# Nanobody replacements at the surface of bacterial GrpE

A leucine in a loop of GrpE, the bacterial nucleotide exchange factor for DnaK, stood out at this site: side chains from both CDR2 and CDR3 of the starting nanobody converged on it.

Target sequence: MTKKQSNNFEKDSVKAAGKKNPRGMADGQPSDQATSEDDVTREIESAEHEAQLHHDKLLRVMAEFENFKKRMQREKEGIVKYGNEKLLESLLPSLDDLDRVLDHVSPDASEEAKNIADGVELVRKSLLTALEKHELKEIPALGEKFDPTVHEAISVVDDDDLEPGTIVSVHRKGYWLADRLLRPVMVSVVKGE

Starting nanobody sequence: QVQLQESGGGLVQAGGSLRVSCAASGRTSRIKIWAWFRQAPGKEREFLAAMDNTGNTAYGDSVRGRFTISRDYAKNSVDLQLDGLRPEDTAVYYCAAGDAKGAVTNINGYDYWGQGTQVTVSS

Numbering ran sequentially along each chain, without an antibody scheme. All structures and binding effects were computed, so they were plausible estimates rather than measurements.

That leucine, target L142, met binder D52, N56, A58 and V104. Binder T28 lay against target P107, and binder T54 against target D103. In the nanobody framework, Y73 rested among target L102, V105, A117 and D118. Each mutant was made from and compared with the parent sequence, meaning the best design up to that point.

## 1. I33M and A58P

The I33M and A58P mutant ranked worse and was dropped. In CDR1, methionine made fuller contact with target L142 than isoleucine had, while the CDR2 proline touched that leucine as alanine did. Proline may have strained the backbone, but the contacts did not explain the decline.

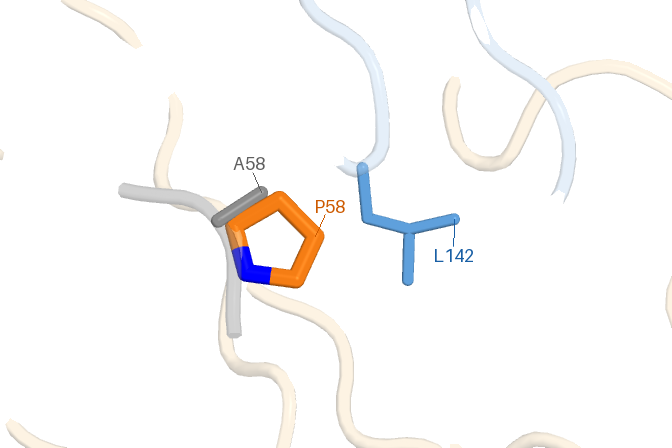
A58P beside target L142, with the old side chain in gray, the new one in orange and the target in blue. In every panel, a dashed line is a polar contact in that particular model; the description keeps to bonds found in a majority of the models.

## 2. N56H, T57G and A100I

Combining N56H, T57G and A100I gave a poorer predicted binder, so the parent sequence stayed. Binder N56 had rested against target L142 and V170, while binder T57 and A100 had only grazed target L142 and V168, respectively. The mutant could not be placed reliably on GrpE, and no single replacement could be blamed.

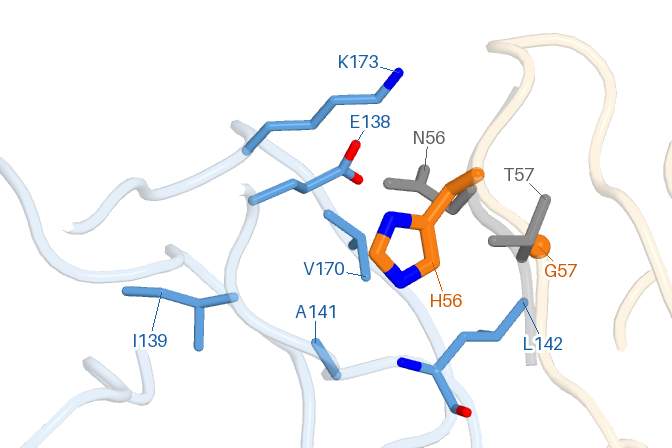
N56H and T57G near target E138, L142, V170 and K173.

## 3. S29Y

S29Y was predicted to impair binding severely and was rejected. The CDR1 serine had just brushed target P107, and with tyrosine the binding arrangement became uncertain. A rigid aromatic ring may have been hard to accommodate beside this target loop.

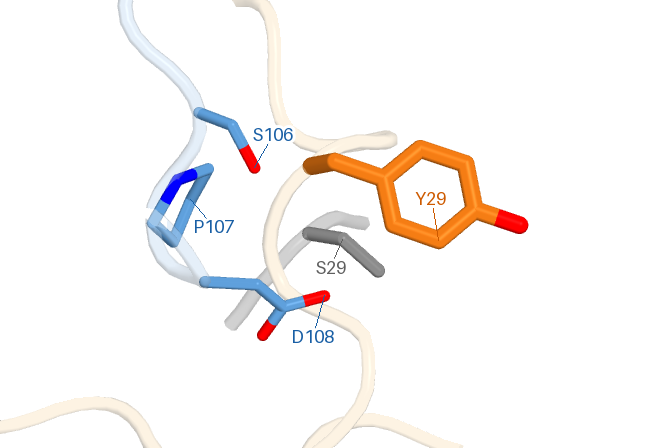
S29Y beside target S106, P107 and D108.

## 4. A103S and T105R

With A103S and T105R in CDR3, the nanobody was a better predicted binder and became the parent sequence. Binder T105 had lacked a stable partner, whereas arginine formed a salt bridge with target E144 and a hydrogen bond to the backbone of target G143. Binder S103 engaged target L162 more fully than alanine had, and binder N56 gained contact with target K173. A long, positive side chain reaching an acidic loop offered a likely explanation, although the replacements were not separated.

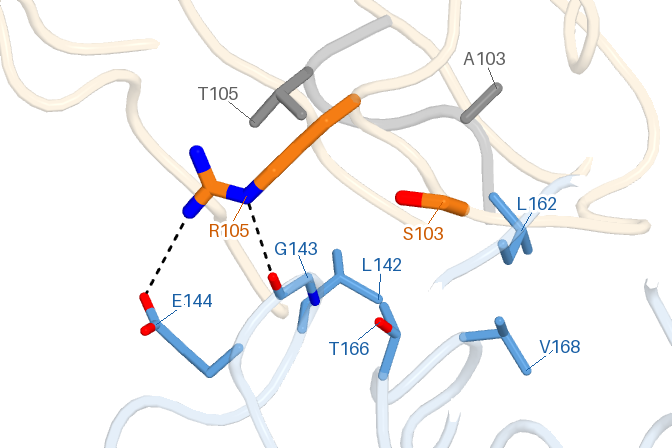
A103S and T105R with target G143, E144 and L162.

## 5. R30S, N53R and T54I

Together, R30S, N53R and T54I were predicted to improve binding, and all were carried forward. Where binder N53 had simply touched target D103, arginine formed a salt bridge with it and a hydrogen bond to its backbone. Binder I54 kept threonine's contact with target D103 and backbone hydrogen bond to target K173, adding contact with target D99 and a backbone hydrogen bond to target R124. Binder position 30 had no lasting contact before or after, though neighboring S29 settled against target P107. Charge pairing and fuller CDR2 packing may both have contributed.

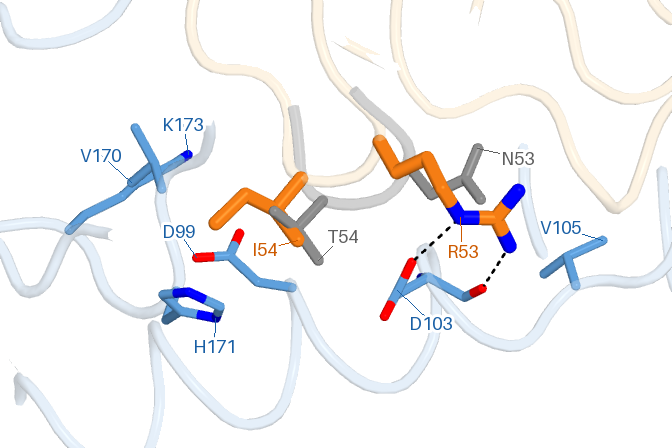
N53R and T54I near target D99, D103 and K173.

## 6. I33F and D52R

The pair I33F and D52R ranked far worse and was discarded. Binder D52 had by now only skimmed target L142 and V170; arginine formed a salt bridge with target D103 and hydrogen-bonded to the V170 backbone. Binder F33 largely lost isoleucine's contact with target L142. The nanobody shifted, bringing its R27 to target E111, K114 and N115, while its R53 lost its bonds to target D103. The adjacent arginines may have competed for that aspartate, and the new contacts evidently did not compensate.

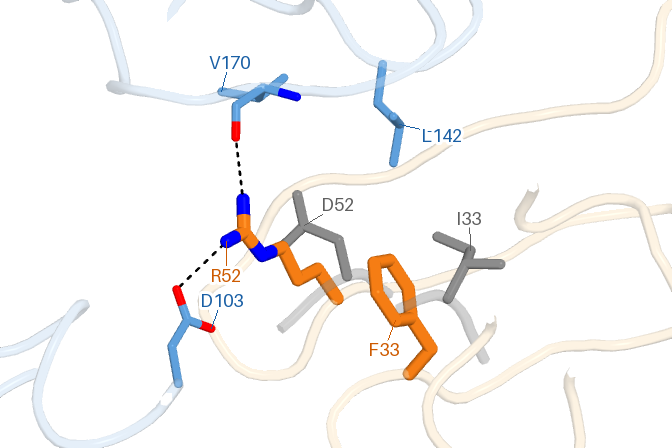
I33F and D52R with target D103, L142 and V170.

## 7. N56V and V104Y

N56V with V104Y made a poorer predicted binder, leaving the parent sequence in place. Binder V56 retained contact with target L142, V170 and K173. Binder Y104 still met target L142, extended to G143 and hydrogen-bonded to both backbones, and binder S103 regained target L162. However, binder R105 lost its hydrogen bond to target G143, and binder S29 left target P107. Tyrosine may have displaced an existing interaction, although valine could also have been responsible.

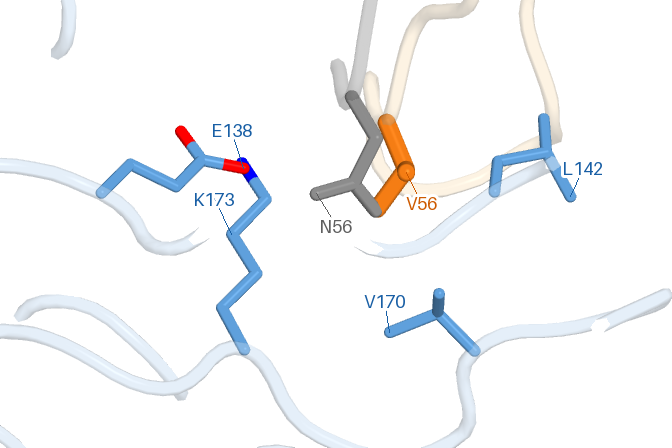
N56V among target E138, L142, V170 and K173.

## 8. I33V and S103A

I33V and S103A left predicted binding about the same and were not kept. The shorter valine no longer reached target L142, and alanine gave up serine's faint contacts with target G143 and T166. Binder I54 also lost target D99, and binder R105 its hydrogen bond to target G143. These interactions therefore seemed dispensable in this setting.

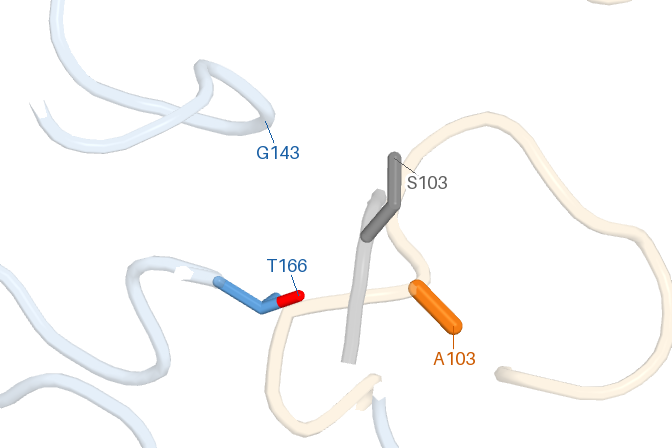
S103A near target G143 and T166.

## 9. R53K, N56L and A58L

The mutant carrying R53K, N56L and A58L was a far poorer predicted binder and was set aside. In the parent sequence, R53 bonded to target D103, N56 met target L142, V170 and K173, and A58 also touched target L142. No dependable complex emerged for the mutant. Lysine preserved the charge but not arginine's hydrogen-bonding geometry, and the leucines may have crowded the surface around target L142.

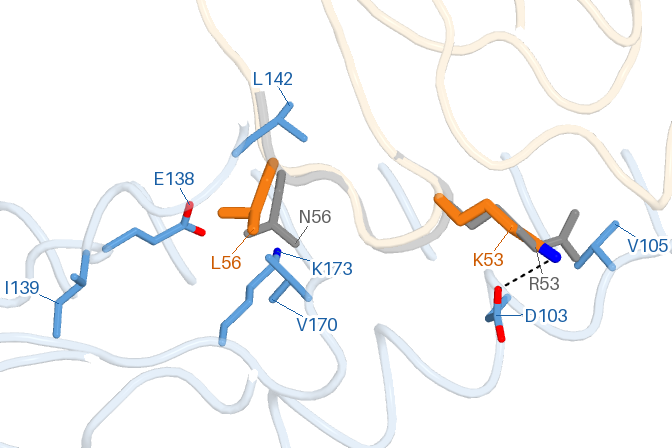
R53K and N56L with target D103, L142, V170 and K173.

## 10. N56L

On its own, N56L ranked worse and was not retained. Leucine kept asparagine's contacts with target V170 and K173 but lost L142, and binder R105 lost its hydrogen bond to target G143. Despite the hydrophobic neighbors, a branched nonpolar side chain apparently fitted poorly. The decline was milder than in mutant 9, suggesting that the other replacements there had added to the damage.

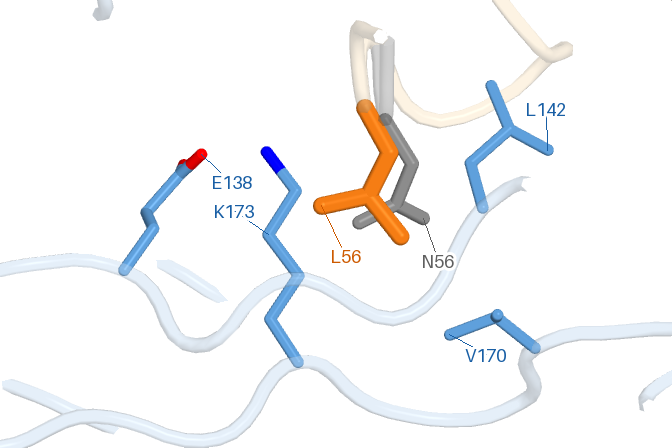
N56L among target E138, L142, V170 and K173.

## 11. G55E, N56S and I107V

Predicted binding was essentially unchanged by G55E, N56S and I107V, so the parent sequence stood. Binder G55 had grazed target R124 and K173; glutamate formed a salt bridge with R124 but also approached the like charge of target E121. Binder S56 kept target L142 and V170 while releasing K173, and binder position 107 remained without a stable partner. Binder Y73 gained target E121, while binder S29 lost target P107 and binder I54 its backbone hydrogen bond to target R124. Gains and losses may have canceled.

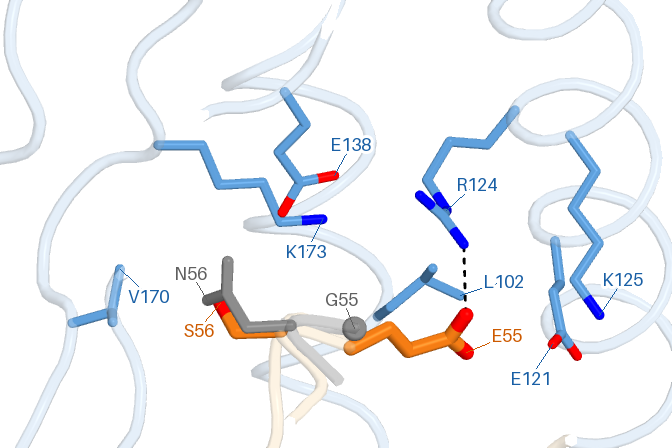
G55E and N56S near target E121, R124, V170 and K173.

## 12. S29R

S29R ranked about level with the parent sequence and was not adopted. Arginine preserved the contact with target P107 and added a hydrogen bond to target S106, perhaps too little to repay the cost of ordering a long side chain. Its tolerance suggested that tyrosine's earlier difficulty involved shape or rigidity more than size, though the parent sequences differed.

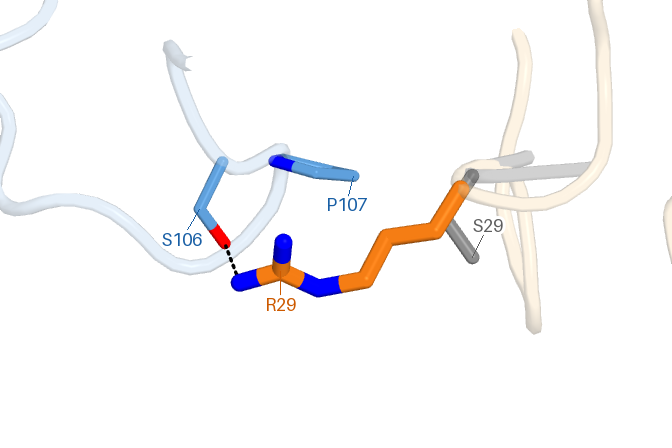
S29R beside target S106 and P107.

## 13. D52S, T57Y and G102I

D52S, T57Y and G102I were together predicted to impair binding greatly, and none was kept. The original residues had made only glancing contacts: D52 with target L142 and V170, T57 with target L142, and G102 with target L162, T166, I167 and V168. The mutant's placement was unresolved. Added bulk or the loss of glycine's flexibility in CDR3 could have mattered, as could removal of the aspartate.

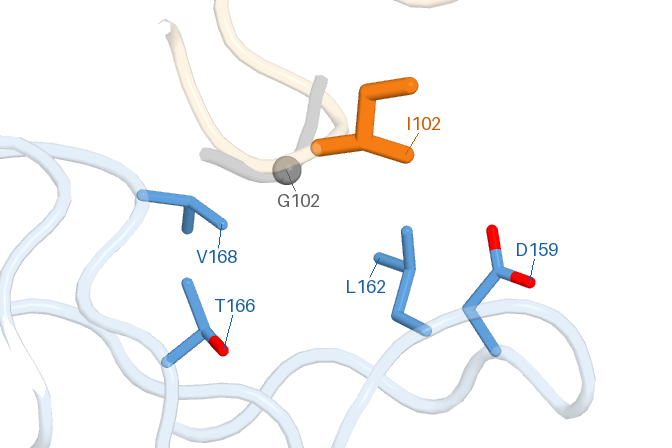
G102I near target D159, L162, T166 and V168.

## 14. D52R

D52R alone ranked far worse and was rejected. Aspartate had only lightly touched target L142 and V170, yet with arginine the nanobody had no reliable position on GrpE. This replacement was thus sufficient for a large predicted loss without I33F, although the effects of greater size and reversed charge could not be distinguished.

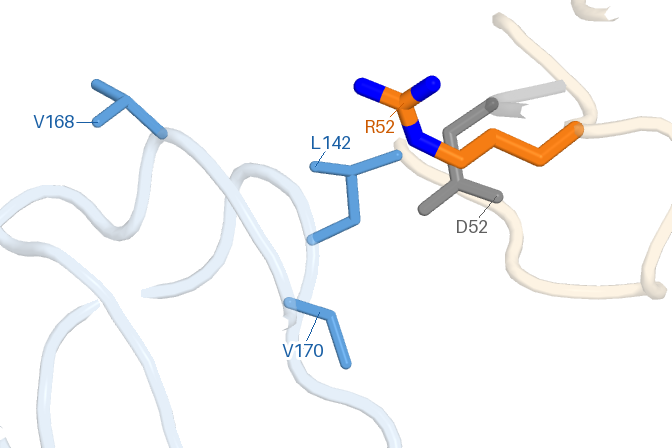
D52R with target L142, V168 and V170.

## 15. N56S

The single replacement N56S produced a better predicted binder, which became the parent sequence. Serine kept contact with target L142 and V170 and gave up K173, while binder I54 gained contact with target V170. A smaller residue may have let CDR2 settle more closely, consistent with the poorer mutants containing histidine, valine or leucine here. In mutant 11, the accompanying replacements had presumably masked this benefit.

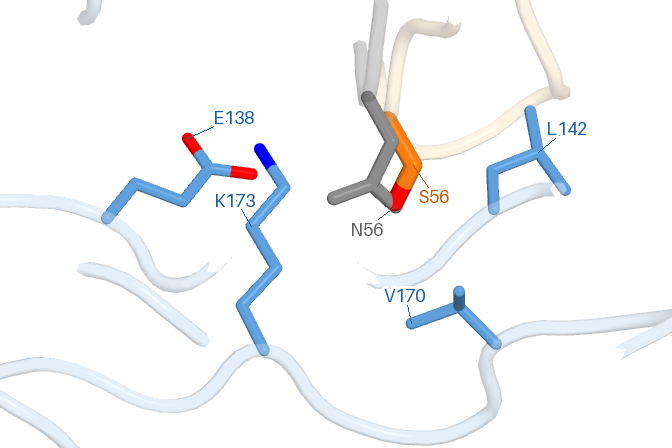
N56S among target E138, L142, V170 and K173.

## 16. R53H

R53H made little difference to predicted binding, and arginine was retained. Histidine still lay against target D103 and hydrogen-bonded to it, but the salt bridge disappeared, as did the contact of binder I54 with target D99. A polar contact with D103 apparently sufficed without full charge pairing.

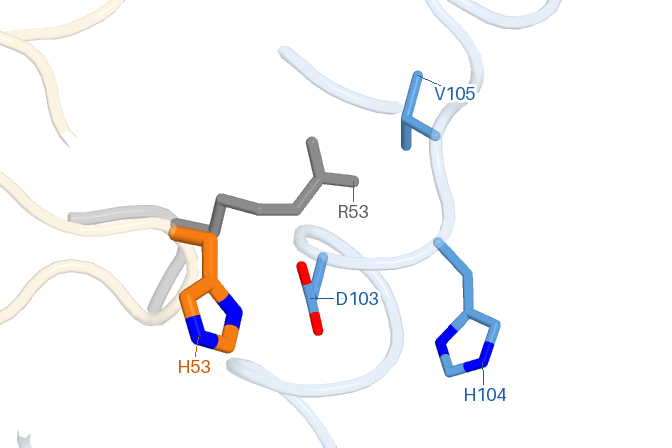
R53H beside target D103, H104 and V105.

## 17. R53Y and I54E

Introducing R53Y and I54E gave a far poorer predicted binder, which was discarded. Binder R53 had paired with target D103, and binder I54 had nestled among target D99, D103, V170 and K173. The mutant yielded no trustworthy arrangement. Placing glutamate near the target aspartates while removing a positive charge plausibly caused repulsion, though the tyrosine ring may also have interfered.

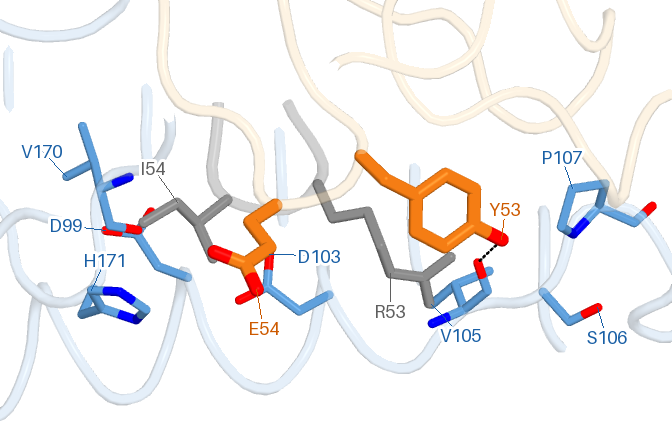
R53Y and I54E near target D99, D103, V105 and V170.

## The final design and the preferences of the site

Mutant 15 was the best design overall, carrying R30S, N53R, T54I, N56S, A103S and T105R. It ranked far better than the starting nanobody, and its interface was predicted with confidence.

Final nanobody sequence: QVQLQESGGGLVQAGGSLRVSCAASGRTSSIKIWAWFRQAPGKEREFLAAMDRIGSTAYGDSVRGRFTISRDYAKNSVDLQLDGLRPEDTAVYYCAAGDAKGSVRNINGYDYWGQGTQVTVSS

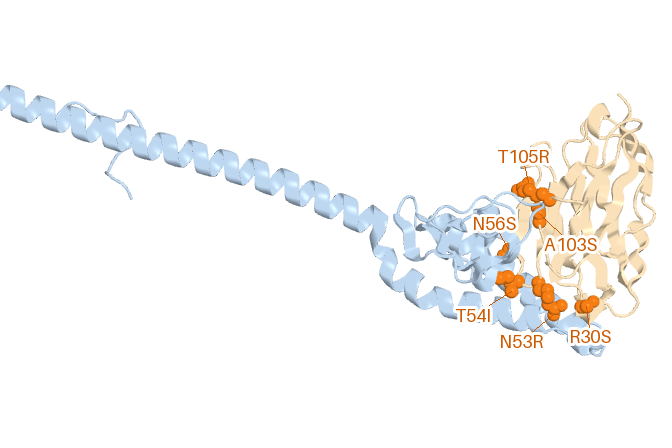
The final complex, with GrpE in pale blue, the nanobody in pale orange and side chains that differ from the start as orange spheres.

The predictions favored compact packing around target L142, supplied by binder I33, S56, A58 and V104, with the small serine at 56 being the only replacement shown to help by itself. They also favored a hydrogen-bonding arginine or histidine at binder 53 facing target D103, a nonpolar isoleucine at binder 54, and arginine at binder 105 facing target E144, although these gains arose in combinations. Binder T28 and S29 covered target P107, while framework Y73 lay against the target helices and, with A74, made backbone hydrogen bonds to target D118. These framework residues were never varied, nor was binder D72, whose negative charge remained close to target D118.

The predictions disfavored tyrosine at binder 29, arginine at 52 and leucine at 56. Less directly, they argued against an acid at binder 54 and added bulk at 57, 58 or 102. Overall, they favored keeping side chains small around target L142 and V170, and using longer, positive or polar ones to reach target D103 and E144.